Interviewer: The starting design is a 91-residue minibinder against a PHP domain-containing protein from Chloroflexota.

Target, possibly one domain of the protein: MRLDLHTHCREATACASPTVDIAERIVAAVRSRGLDGIAVTEHYTSSYAYELKALVEHHFDGNVTIIPGQEIDRVFLGIDRGVVHVVELFLPGEITFRFIAHPGHPYISDLGAFIDSSIHGIEIANPQHDHEMDQARIRELADRHGLILLTNSDAHSLSDIGTYYNEIGLEELCSRARMPRPPGADPPDVLT

Starting binder: GITLEEFLDEYFEEYKDVLEGLDDEQKEKIDEIYDKGLELVEDGDDDDEEYQEELEEFAEDNPDLDPEINSKLRQFLSVAVQLARLLKKEQ

This is the structural model for those sequences.
Amino acid sequence: MRLDLHTHCREATACASPTVDIAERIVAAVRSRGLDGIAVTEHYTSSYAYELKALVEHHFDGNVTIIPGQEIDRVFLGIDRGVVHVVELFLPGEITFRFIAHPGHPYISDLGAFIDSSIHGIEIANPQHDHEMDQARIRELADRHGLILLTNSDAHSLSDIGTYYNEIGLEELCSRARMPRPPGADPPDVLT
Amino acid sequence: GITLEEFLDEYFEEYKDVLEGLDDEQKEKIDEIYDKGLELVEDGDDDDEEYQEELEEFAEDNPDLDPEINSKLRQFLSVAVQLARLLKKEQ
């Protein structure tokens, strides 16, 4: 599937809540890019994404997949201090796929501190933030921790949807979120 | 590069600028939402679902507010509550 996994549709449409007309404009933008779907990843809210998914499924039966999600902040105060964005994708079967968005923005001293067993992917290309990202470091961390490298638009306008995208499917995202935790992580059974 | 403290000082100066664009009723509601976030921290409650619902209700009640401004408010409040939670753990 051709999927853009990082979009801000609330800002792109300048509308607080999705309507059928808003959903039509989003679906048109997705189709015009030749995408199979997008993830809707508004800041610190998933309800917009679920509402949009329901509208699209009800009114636009066919070839556009809406993956509900959100973008959240993670703050660290330890040795490797920073603030990063994490995108959460809410997949079938109550599975959450998480990736570090645009590593290097808004602030980071060492990216490795943000990677724990809950992180499954990392953005290596984001047209809004490419100039802030260390691609060599990102590849090194992805290799070390078994992370999927992702390329997403971070769209804040309809015209930006699908400017970057991935060749990946829902089954692969789900499978990667179920994989064993990164090396050095404690097993869940030990921590309960 | 700058320190995390210098970054946060600049980050929360931007937050003050965003707040100046709100009317008094909107500012009061944001303060109430932040206070609820701090109550979660005091209670040791890691579940932010109710807090996220308050932020979503604010967006729905203020449909003419620029979506970029609303997005910045969510991010600033999220970072502020997380900092409070982290600082409490260091005590």
């Amino acid at each position: 599937m051709r999927l853009d996994l990082h979009t801000h549709c609330r800002e792109a449409t300048a509308c607080a809540s999705p309507t059928v007309d808003i959903a039509e404009r989003i679906v048109a933008a997705v189709r015009s890019r030749g995408l199979d779907g997008i993830a809707v990843t508004e800041h610190y809210t998933s309800s917009y994404a679920y509402e949009l998914k329901a509208l699209v499924e009800h009114h636009f039966d066919g070839n556009v997949t809406i993956i509900p999600g959100q973008e959240i902040d993670r703050v660290f105060l330890g040795i490797d201090r920073g603030v990063v964005h994490v995108v959460e994708l809410f997949l079938p079967g109550e599975i959450t796929f998480r990736f570090i968005a645009h590593p290097g923005h808004p602030y980071i001293s060492d990216l490795g501190a943000f990677i724990d067993s809950s992180i499954h992917g990392i953005e290596i290309a984001n047209p809004q933030h490419d100039h802030e990202m260390d691609q060599a470091r990102i590849r090194e961390l992805a290799d070390r921790h078994g992370l999927i490298l992702l390329t997403n638009s971070d769209a804040h306008s309809l015209s930006d949807i699908g400017t970057y995208y991935n060749e990946i499917g829902l089954e692969e995202l789900c499978s990667r979120a179920r994989m064993p935790r990164p090396p050095g992580a404690d097993p869940p059974d030990v921590l309960t | 590069g700058i320190t995390l403290e210098e970054f946060l000082d600049e980050y929360f100066e931007e937050y003050k600028d965003v707040l100046e664009g709100l009317d008094d009723e909107q500012k009061e509601k944001i303060d109430e939402i932040y206070d609820k976030g701090l109550e979660l921290v005091e209670d040791g409650d890691d579940d932010d679902e109710e807090y996220q619902e308050e932020l979503e209700e604010f967006a729905e009640d203020n449909p003419d507010l620029d979506p970029e401004i609303n997005s910045k408010l969510r991010q600033f409040l999220s970072v502020a509550v997380q900092l409070a939670r982290l600082l409490k753990k260091e005590q």

How does it sit?

Designer: The structures and binding effects, however believable, are only computed and have not been measured. The binder's fourth helix lies along the target's His43, Tyr44, Asp73, Val75 and Leu77. Near its N-terminus, Ile2, Leu4 and Phe7 gather around the target's Tyr107. From its third helix, Gln52 rests on the target's Tyr44 and Glu56 forms a salt bridge with the target's Arg10.

Interviewer: What does lysine in place of the binder's Pro63 do?

Designer: It is predicted to bind far worse. This loop proline has no lasting target contact. Lysine reaches the target's Ala16, but the binder's Ile2 and Leu4 lose their backbone hydrogen bonds to the target's Tyr107. Proline's rigidity may help position the binder.

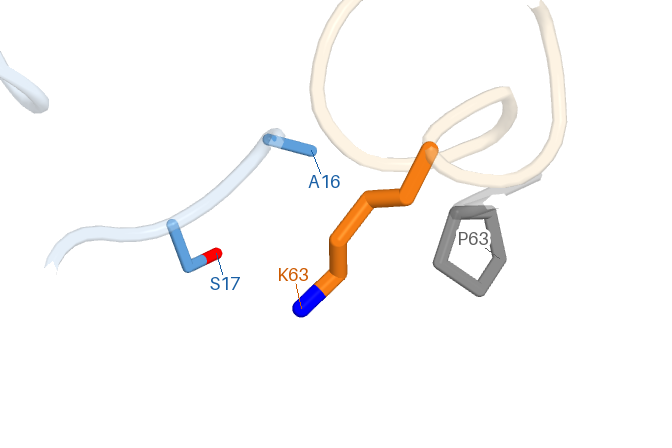
Lysine in place of Pro63 near the target's Ala16 and Ser17, with the old side chain gray, the new one orange and target residues blue. These views use one predicted model apiece and draw its polar contacts as dashes; the description keeps to bonds found in a majority of the models.

Interviewer: And phenylalanine in place of Leu4, in the binder's first helix?

Designer: That variant is much less likely to bind, by the model. Leucine nestles against the target's Arg81 and Tyr107, whereas phenylalanine yields no reliable pose. The rigid ring is probably too bulky there.

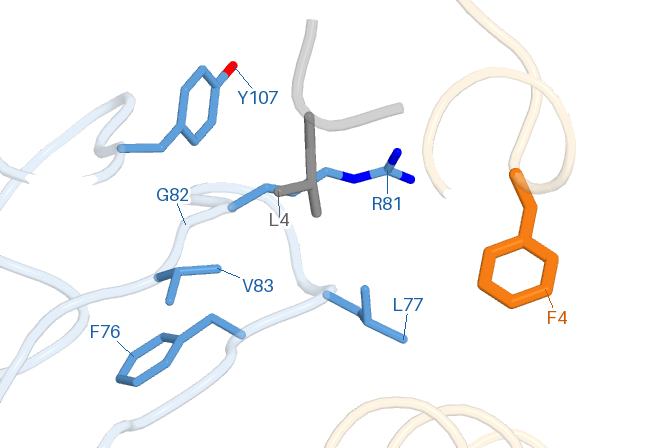
Phenylalanine in place of Leu4, laid onto the earlier pose, near the target's Arg81 and Tyr107.

Interviewer: What about arginine in place of the binder's Gln52?

Designer: It is predicted to bind better, and becomes the reference for later variants. Both side chains lie against the target's Tyr44. The binder's Glu56 gains contact with the target's Thr45, and the binder's Arg74 moves its hydrogen bond from the backbone of the target's Tyr44 to that of His43. These small adjustments don't clearly explain the gain.

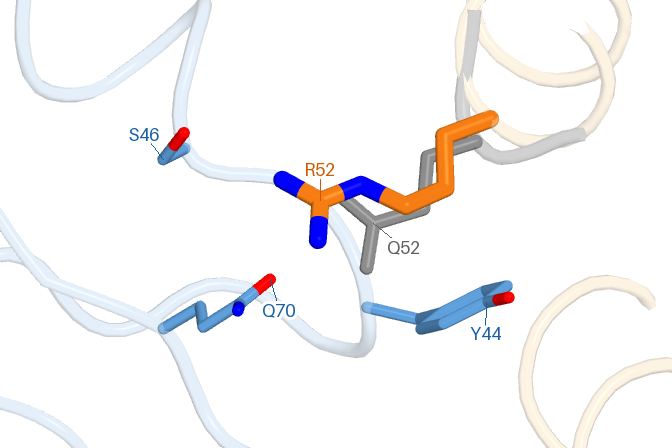
Arginine in place of Gln52, with the target's Tyr44, Ser46 and Gln70.

Interviewer: Keeping Arg52, how does isoleucine in place of the binder's Val79 fare?

Designer: The mutation is predicted to be very harmful. Valine, in the fourth helix, fits against the target's Asp73 and Val75, while isoleucine keeps only Asp73. There seems to be little room for an extra carbon.

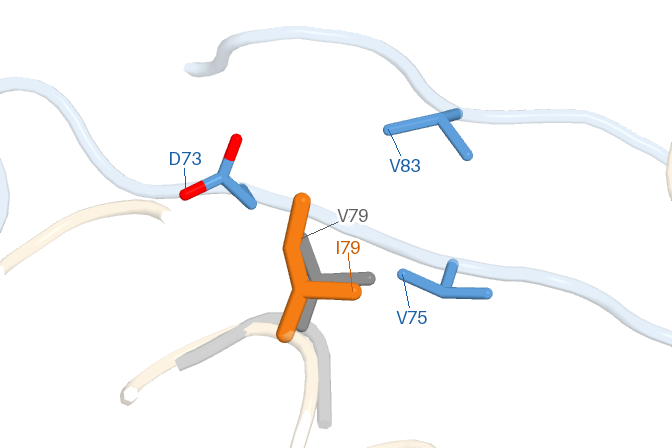
Isoleucine in place of Val79, with the target's Asp73, Val75 and Val83.

Interviewer: What does lysine in place of Pro63 do on this reference?

Designer: Again the binder is predicted to bind far worse. Lysine meets the target's Ala16 and hydrogen-bonds to its Ser17, but the binder shifts, and Ile2 and Leu4 lose their backbone bonds to the target's Tyr107. New contacts with the target's Arg81 and Leu77 apparently cannot compensate.

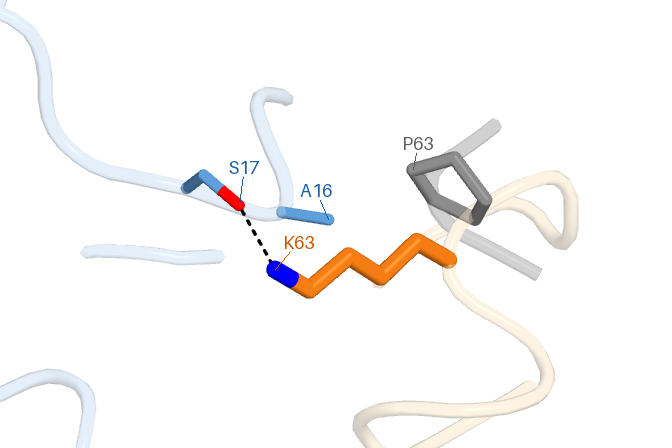
Lysine in place of Pro63 near the target's Ala16 and Ser17, with the old binder laid onto the new pose.

Interviewer: And phenylalanine in place of Leu4, now alongside Arg52?

Designer: By the model, binding is far less likely here too. Leucine sits among the target's Arg81, Gly82 and Tyr107, and the ring again leaves no dependable pose, consistent with crowding.

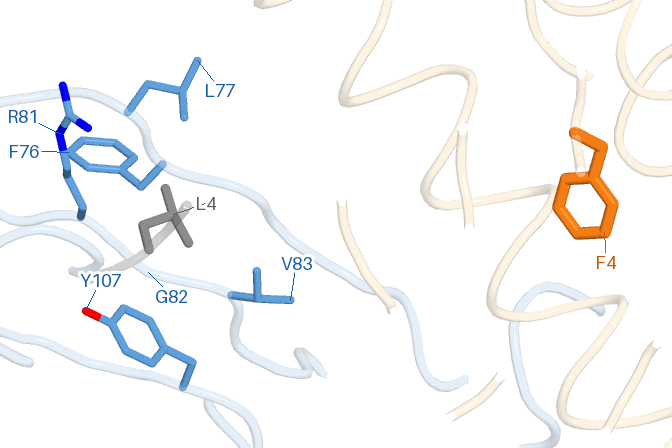
Phenylalanine in place of Leu4, laid onto the earlier pose, near the target's Arg81, Gly82 and Tyr107.

Interviewer: What happens with glycine in place of Ser78, in the binder's fourth helix?

Designer: It is predicted to bind worse. Serine rests on the target's Tyr44, which glycine hardly reaches, and the binder's Asp48, Tyr51 and Arg52 lose that tyrosine as well. Serine may help seat the ring, and glycine can also loosen a helix.

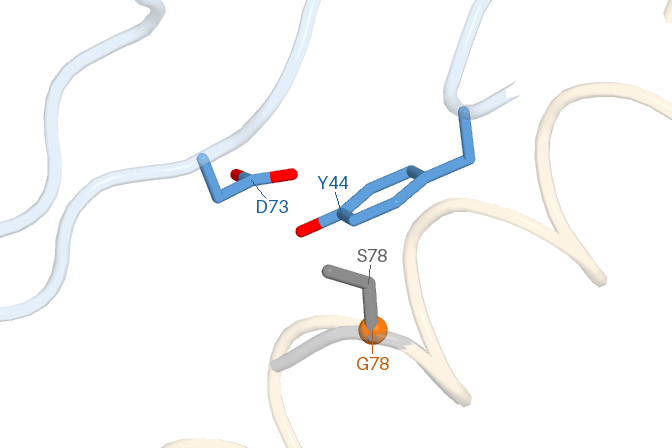
Glycine in place of Ser78, with the target's Tyr44 and Asp73.

Interviewer: How about valine in place of the binder's Phe7?

Designer: That is predicted to be very harmful. From the first helix, phenylalanine spans the target's Val83, Pro106 and Tyr107. Valine only grazes Val83, and the binder's Leu4 also lets go of Tyr107. This hydrophobic patch appears to need the ring's reach.

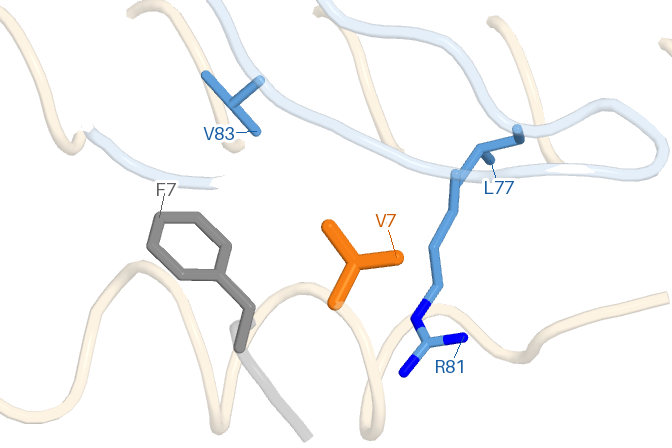
Valine in place of Phe7 near the target's Leu77, Arg81 and Val83, with the old binder laid onto the new pose.

Interviewer: What does tryptophan in place of Leu83 do in the binder's fourth helix?

Designer: It makes binding much less likely, by the model. Leucine leans on the target's Val75, but with tryptophan no convincing pose emerges. The double ring probably cannot fit between the helix and the target.

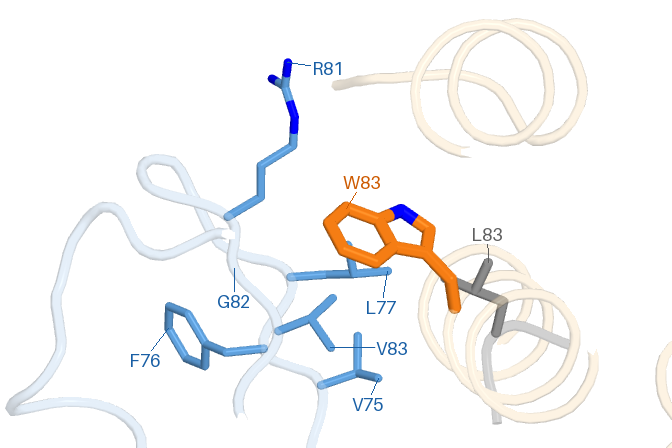
Tryptophan in place of Leu83, with the target's Val75, Leu77 and Val83.

Interviewer: And tyrosine in place of Gln75, in the same helix?

Designer: This variant is predicted to bind far worse. Glutamine lies against the target's His43, while tyrosine leaves the pose uncertain. A stiff ring may be unable to follow the path of the slender, flexible amide.

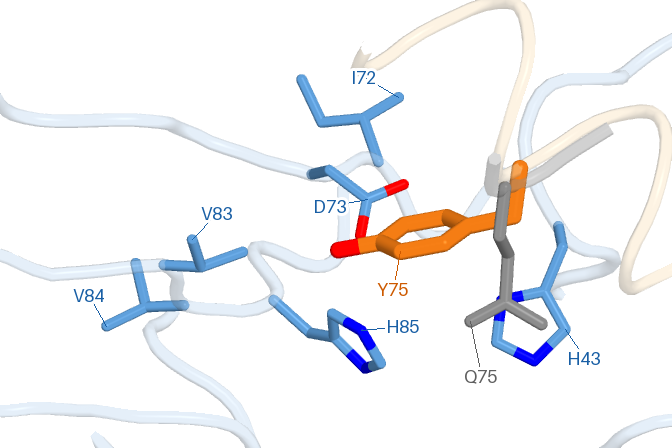
Tyrosine in place of Gln75, laid onto the earlier pose, near the target's His43, Asp73 and His85.

Interviewer: What about asparagine in place of Gln75?

Designer: It too is predicted to be very harmful. Asparagine hydrogen-bonds to the target's His43 and touches its Tyr44, but the binder moves, and its N-terminal end loses contacts with the target's Arg81, Gly82 and Tyr107. With both a shorter and a bulkier residue failing, glutamine's length and shape seem to matter.

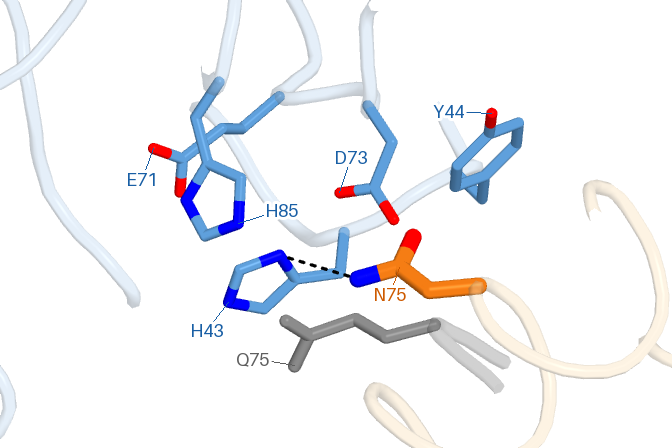
Asparagine in place of Gln75, with the target's His43, Tyr44 and His85.

Interviewer: How does lysine in place of the binder's Glu56 fare?

Designer: The model makes it far less likely to bind. Glutamate pairs with the target's Arg10 and hydrogen-bonds to its Thr45 and Ser47. Lysine gives no trustworthy pose, plausibly because it cannot accept those hydrogen bonds and is repelled by the arginine.

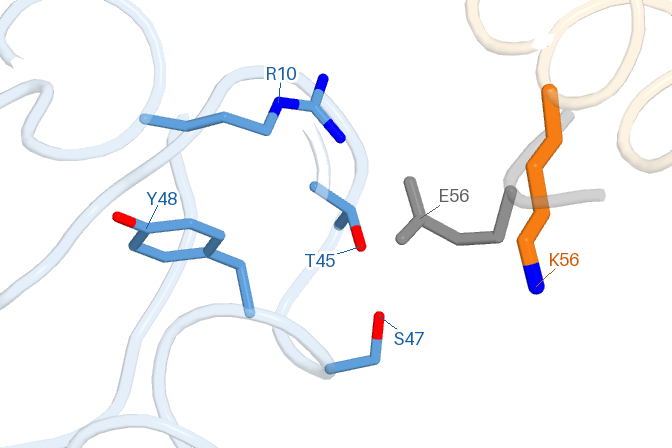
Lysine in place of Glu56, with the target's Arg10, Thr45 and Ser47.

Interviewer: And leucine in place of the binder's Val79?

Designer: It is predicted to bind much worse. Valine's fit against the target's Asp73 and Val75 gives way to an unresolved pose. Leucine and isoleucine branch differently but both add a carbon, which suggests size is the problem.

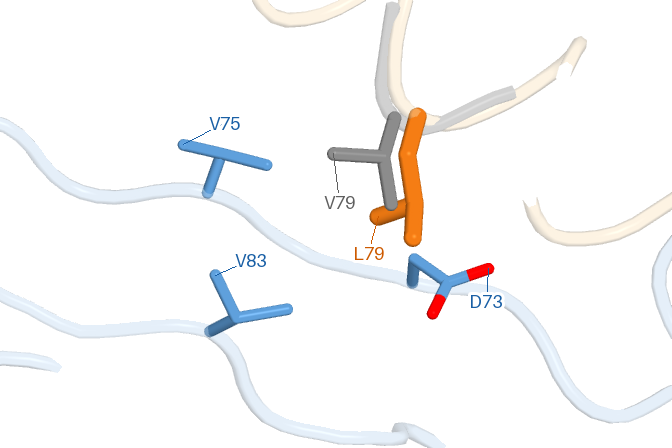
Leucine in place of Val79, laid onto the earlier pose, near the target's Asp73, Val75 and Val83.

Interviewer: What does phenylalanine in place of the binder's Leu83 do?

Designer: The mutation is predicted to be very harmful. The ring touches the target's Leu77 and Val83 as well as Val75, and the binder's Ser71 and Gln75 gain hydrogen bonds. Yet the binder is displaced, and its N-terminal end loses contacts with the target's Arg81, Gly82 and Tyr107. As with tryptophan, bulk seems to disturb the overall fit.

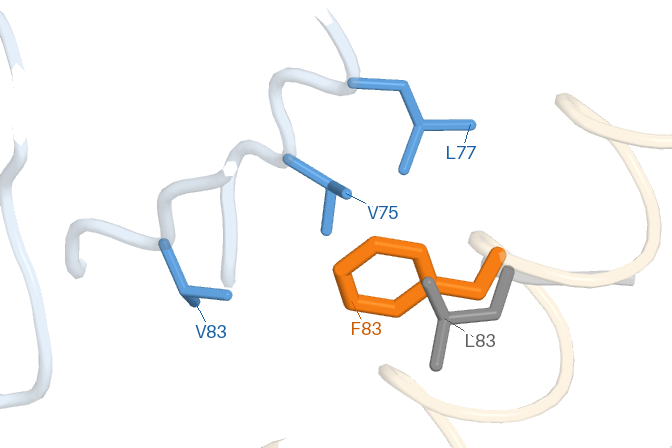
Phenylalanine in place of Leu83, with the target's Val75, Leu77 and Val83.

Interviewer: What about methionine in place of Arg74, in the binder's fourth helix?

Designer: It is predicted to bind better, so the reference now carries Arg52 and Met74. Arginine touches the target's His43, Tyr44 and Thr45, but sits close to the target's Arg10, another positive charge. Neutral methionine keeps the Tyr44 contact, and relief of that repulsion is a likely benefit. The binder's Arg52 now reaches the target's Ile72 and forms a salt bridge with its Glu88, though the binder's Glu56 gives up its bridge to Arg10.

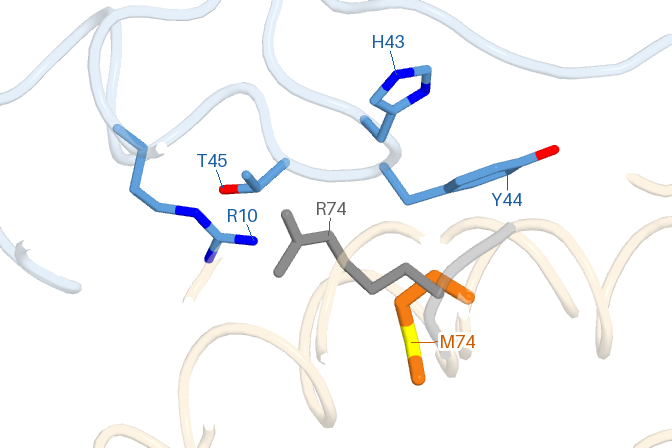
Methionine in place of Arg74, with the target's Arg10, His43, Tyr44 and Thr45.

Interviewer: And aspartate in place of the binder's Ile2?

Designer: That is predicted to be harmless, with no clear gain, so isoleucine stays. Aspartate loses the packing against the target's Tyr107 but keeps the backbone hydrogen bond, which may be what counts here.

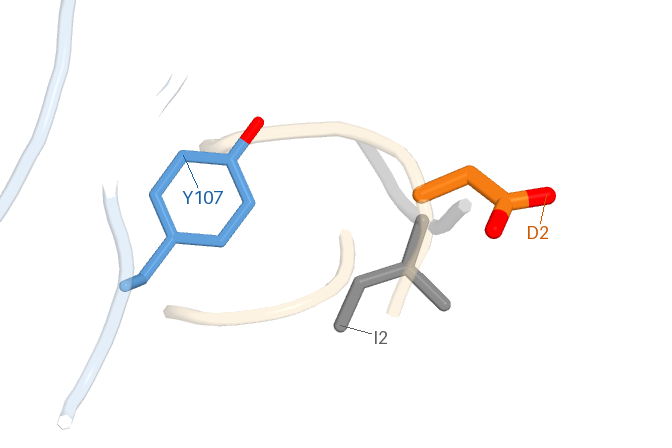
Aspartate in place of Ile2, with the target's Tyr107.

Interviewer: What happens with glutamine in place of the binder's Glu39?

Designer: It is predicted to bind about as well, and the reference is unchanged. Neither residue at this second-helix position has a persistent target contact, so the charge probably matters little.

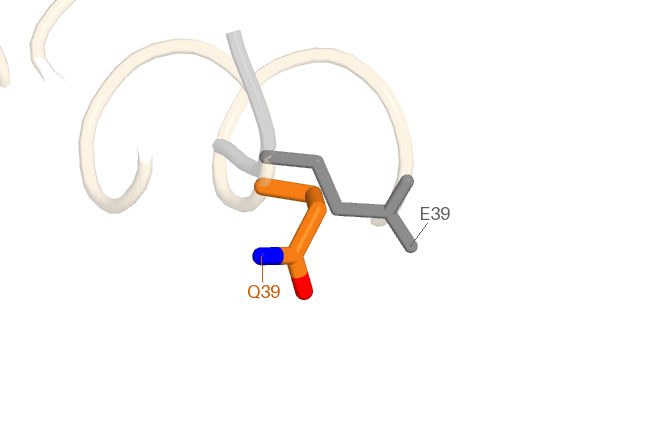
Glutamine in place of Glu39, with no target residue near enough to draw.

Interviewer: Which design comes out best overall?

Designer: The one with arginine in place of Gln52 and methionine in place of Arg74. It is predicted to bind far better than the start, with a confidently modelled interface.

Final binder: GITLEEFLDEYFEEYKDVLEGLDDEQKEKIDEIYDKGLELVEDGDDDDEEYREELEEFAEDNPDLDPEINSKLMQFLSVAVQLARLLKKEQ

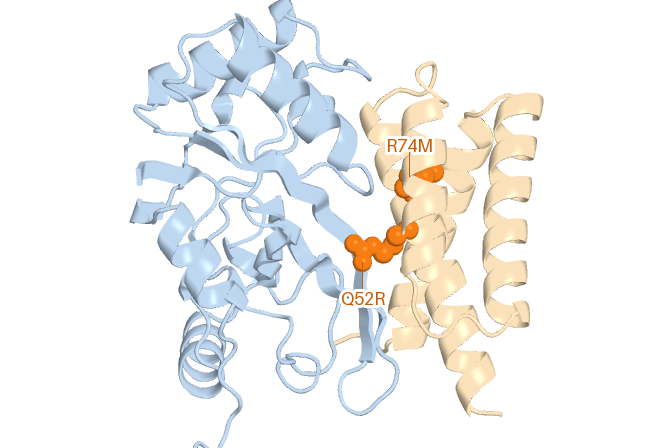
The final complex, with the target pale blue, the binder pale orange and the side chains changed from the start as orange spheres.

Interviewer: So what does this target want from a binder?

Designer: The predictions favor a closely fitted fourth helix: neutral methionine at 74 and serine at 78 against the target's Tyr44, glutamine at 75 by its His43, compact valine at 79 on its Asp73 and Val75, and leucine at 83 on its Val75 and Leu77. At the target's Tyr107 patch, they favor the binder's Leu4 and aromatic Phe7, with position 2 more forgiving. They also favor arginine at 52 near the target's Glu88, glutamate at 56 by its Thr45, and proline at 63.

They argue against positive charge near the target's Arg10, rings at binder positions 4, 75 and 83, extra bulk at 79, and shrinking 7, 75 or 78. Above all, they disfavor new local contacts that come at the cost of the binder's N-terminal hold on the target's Tyr107.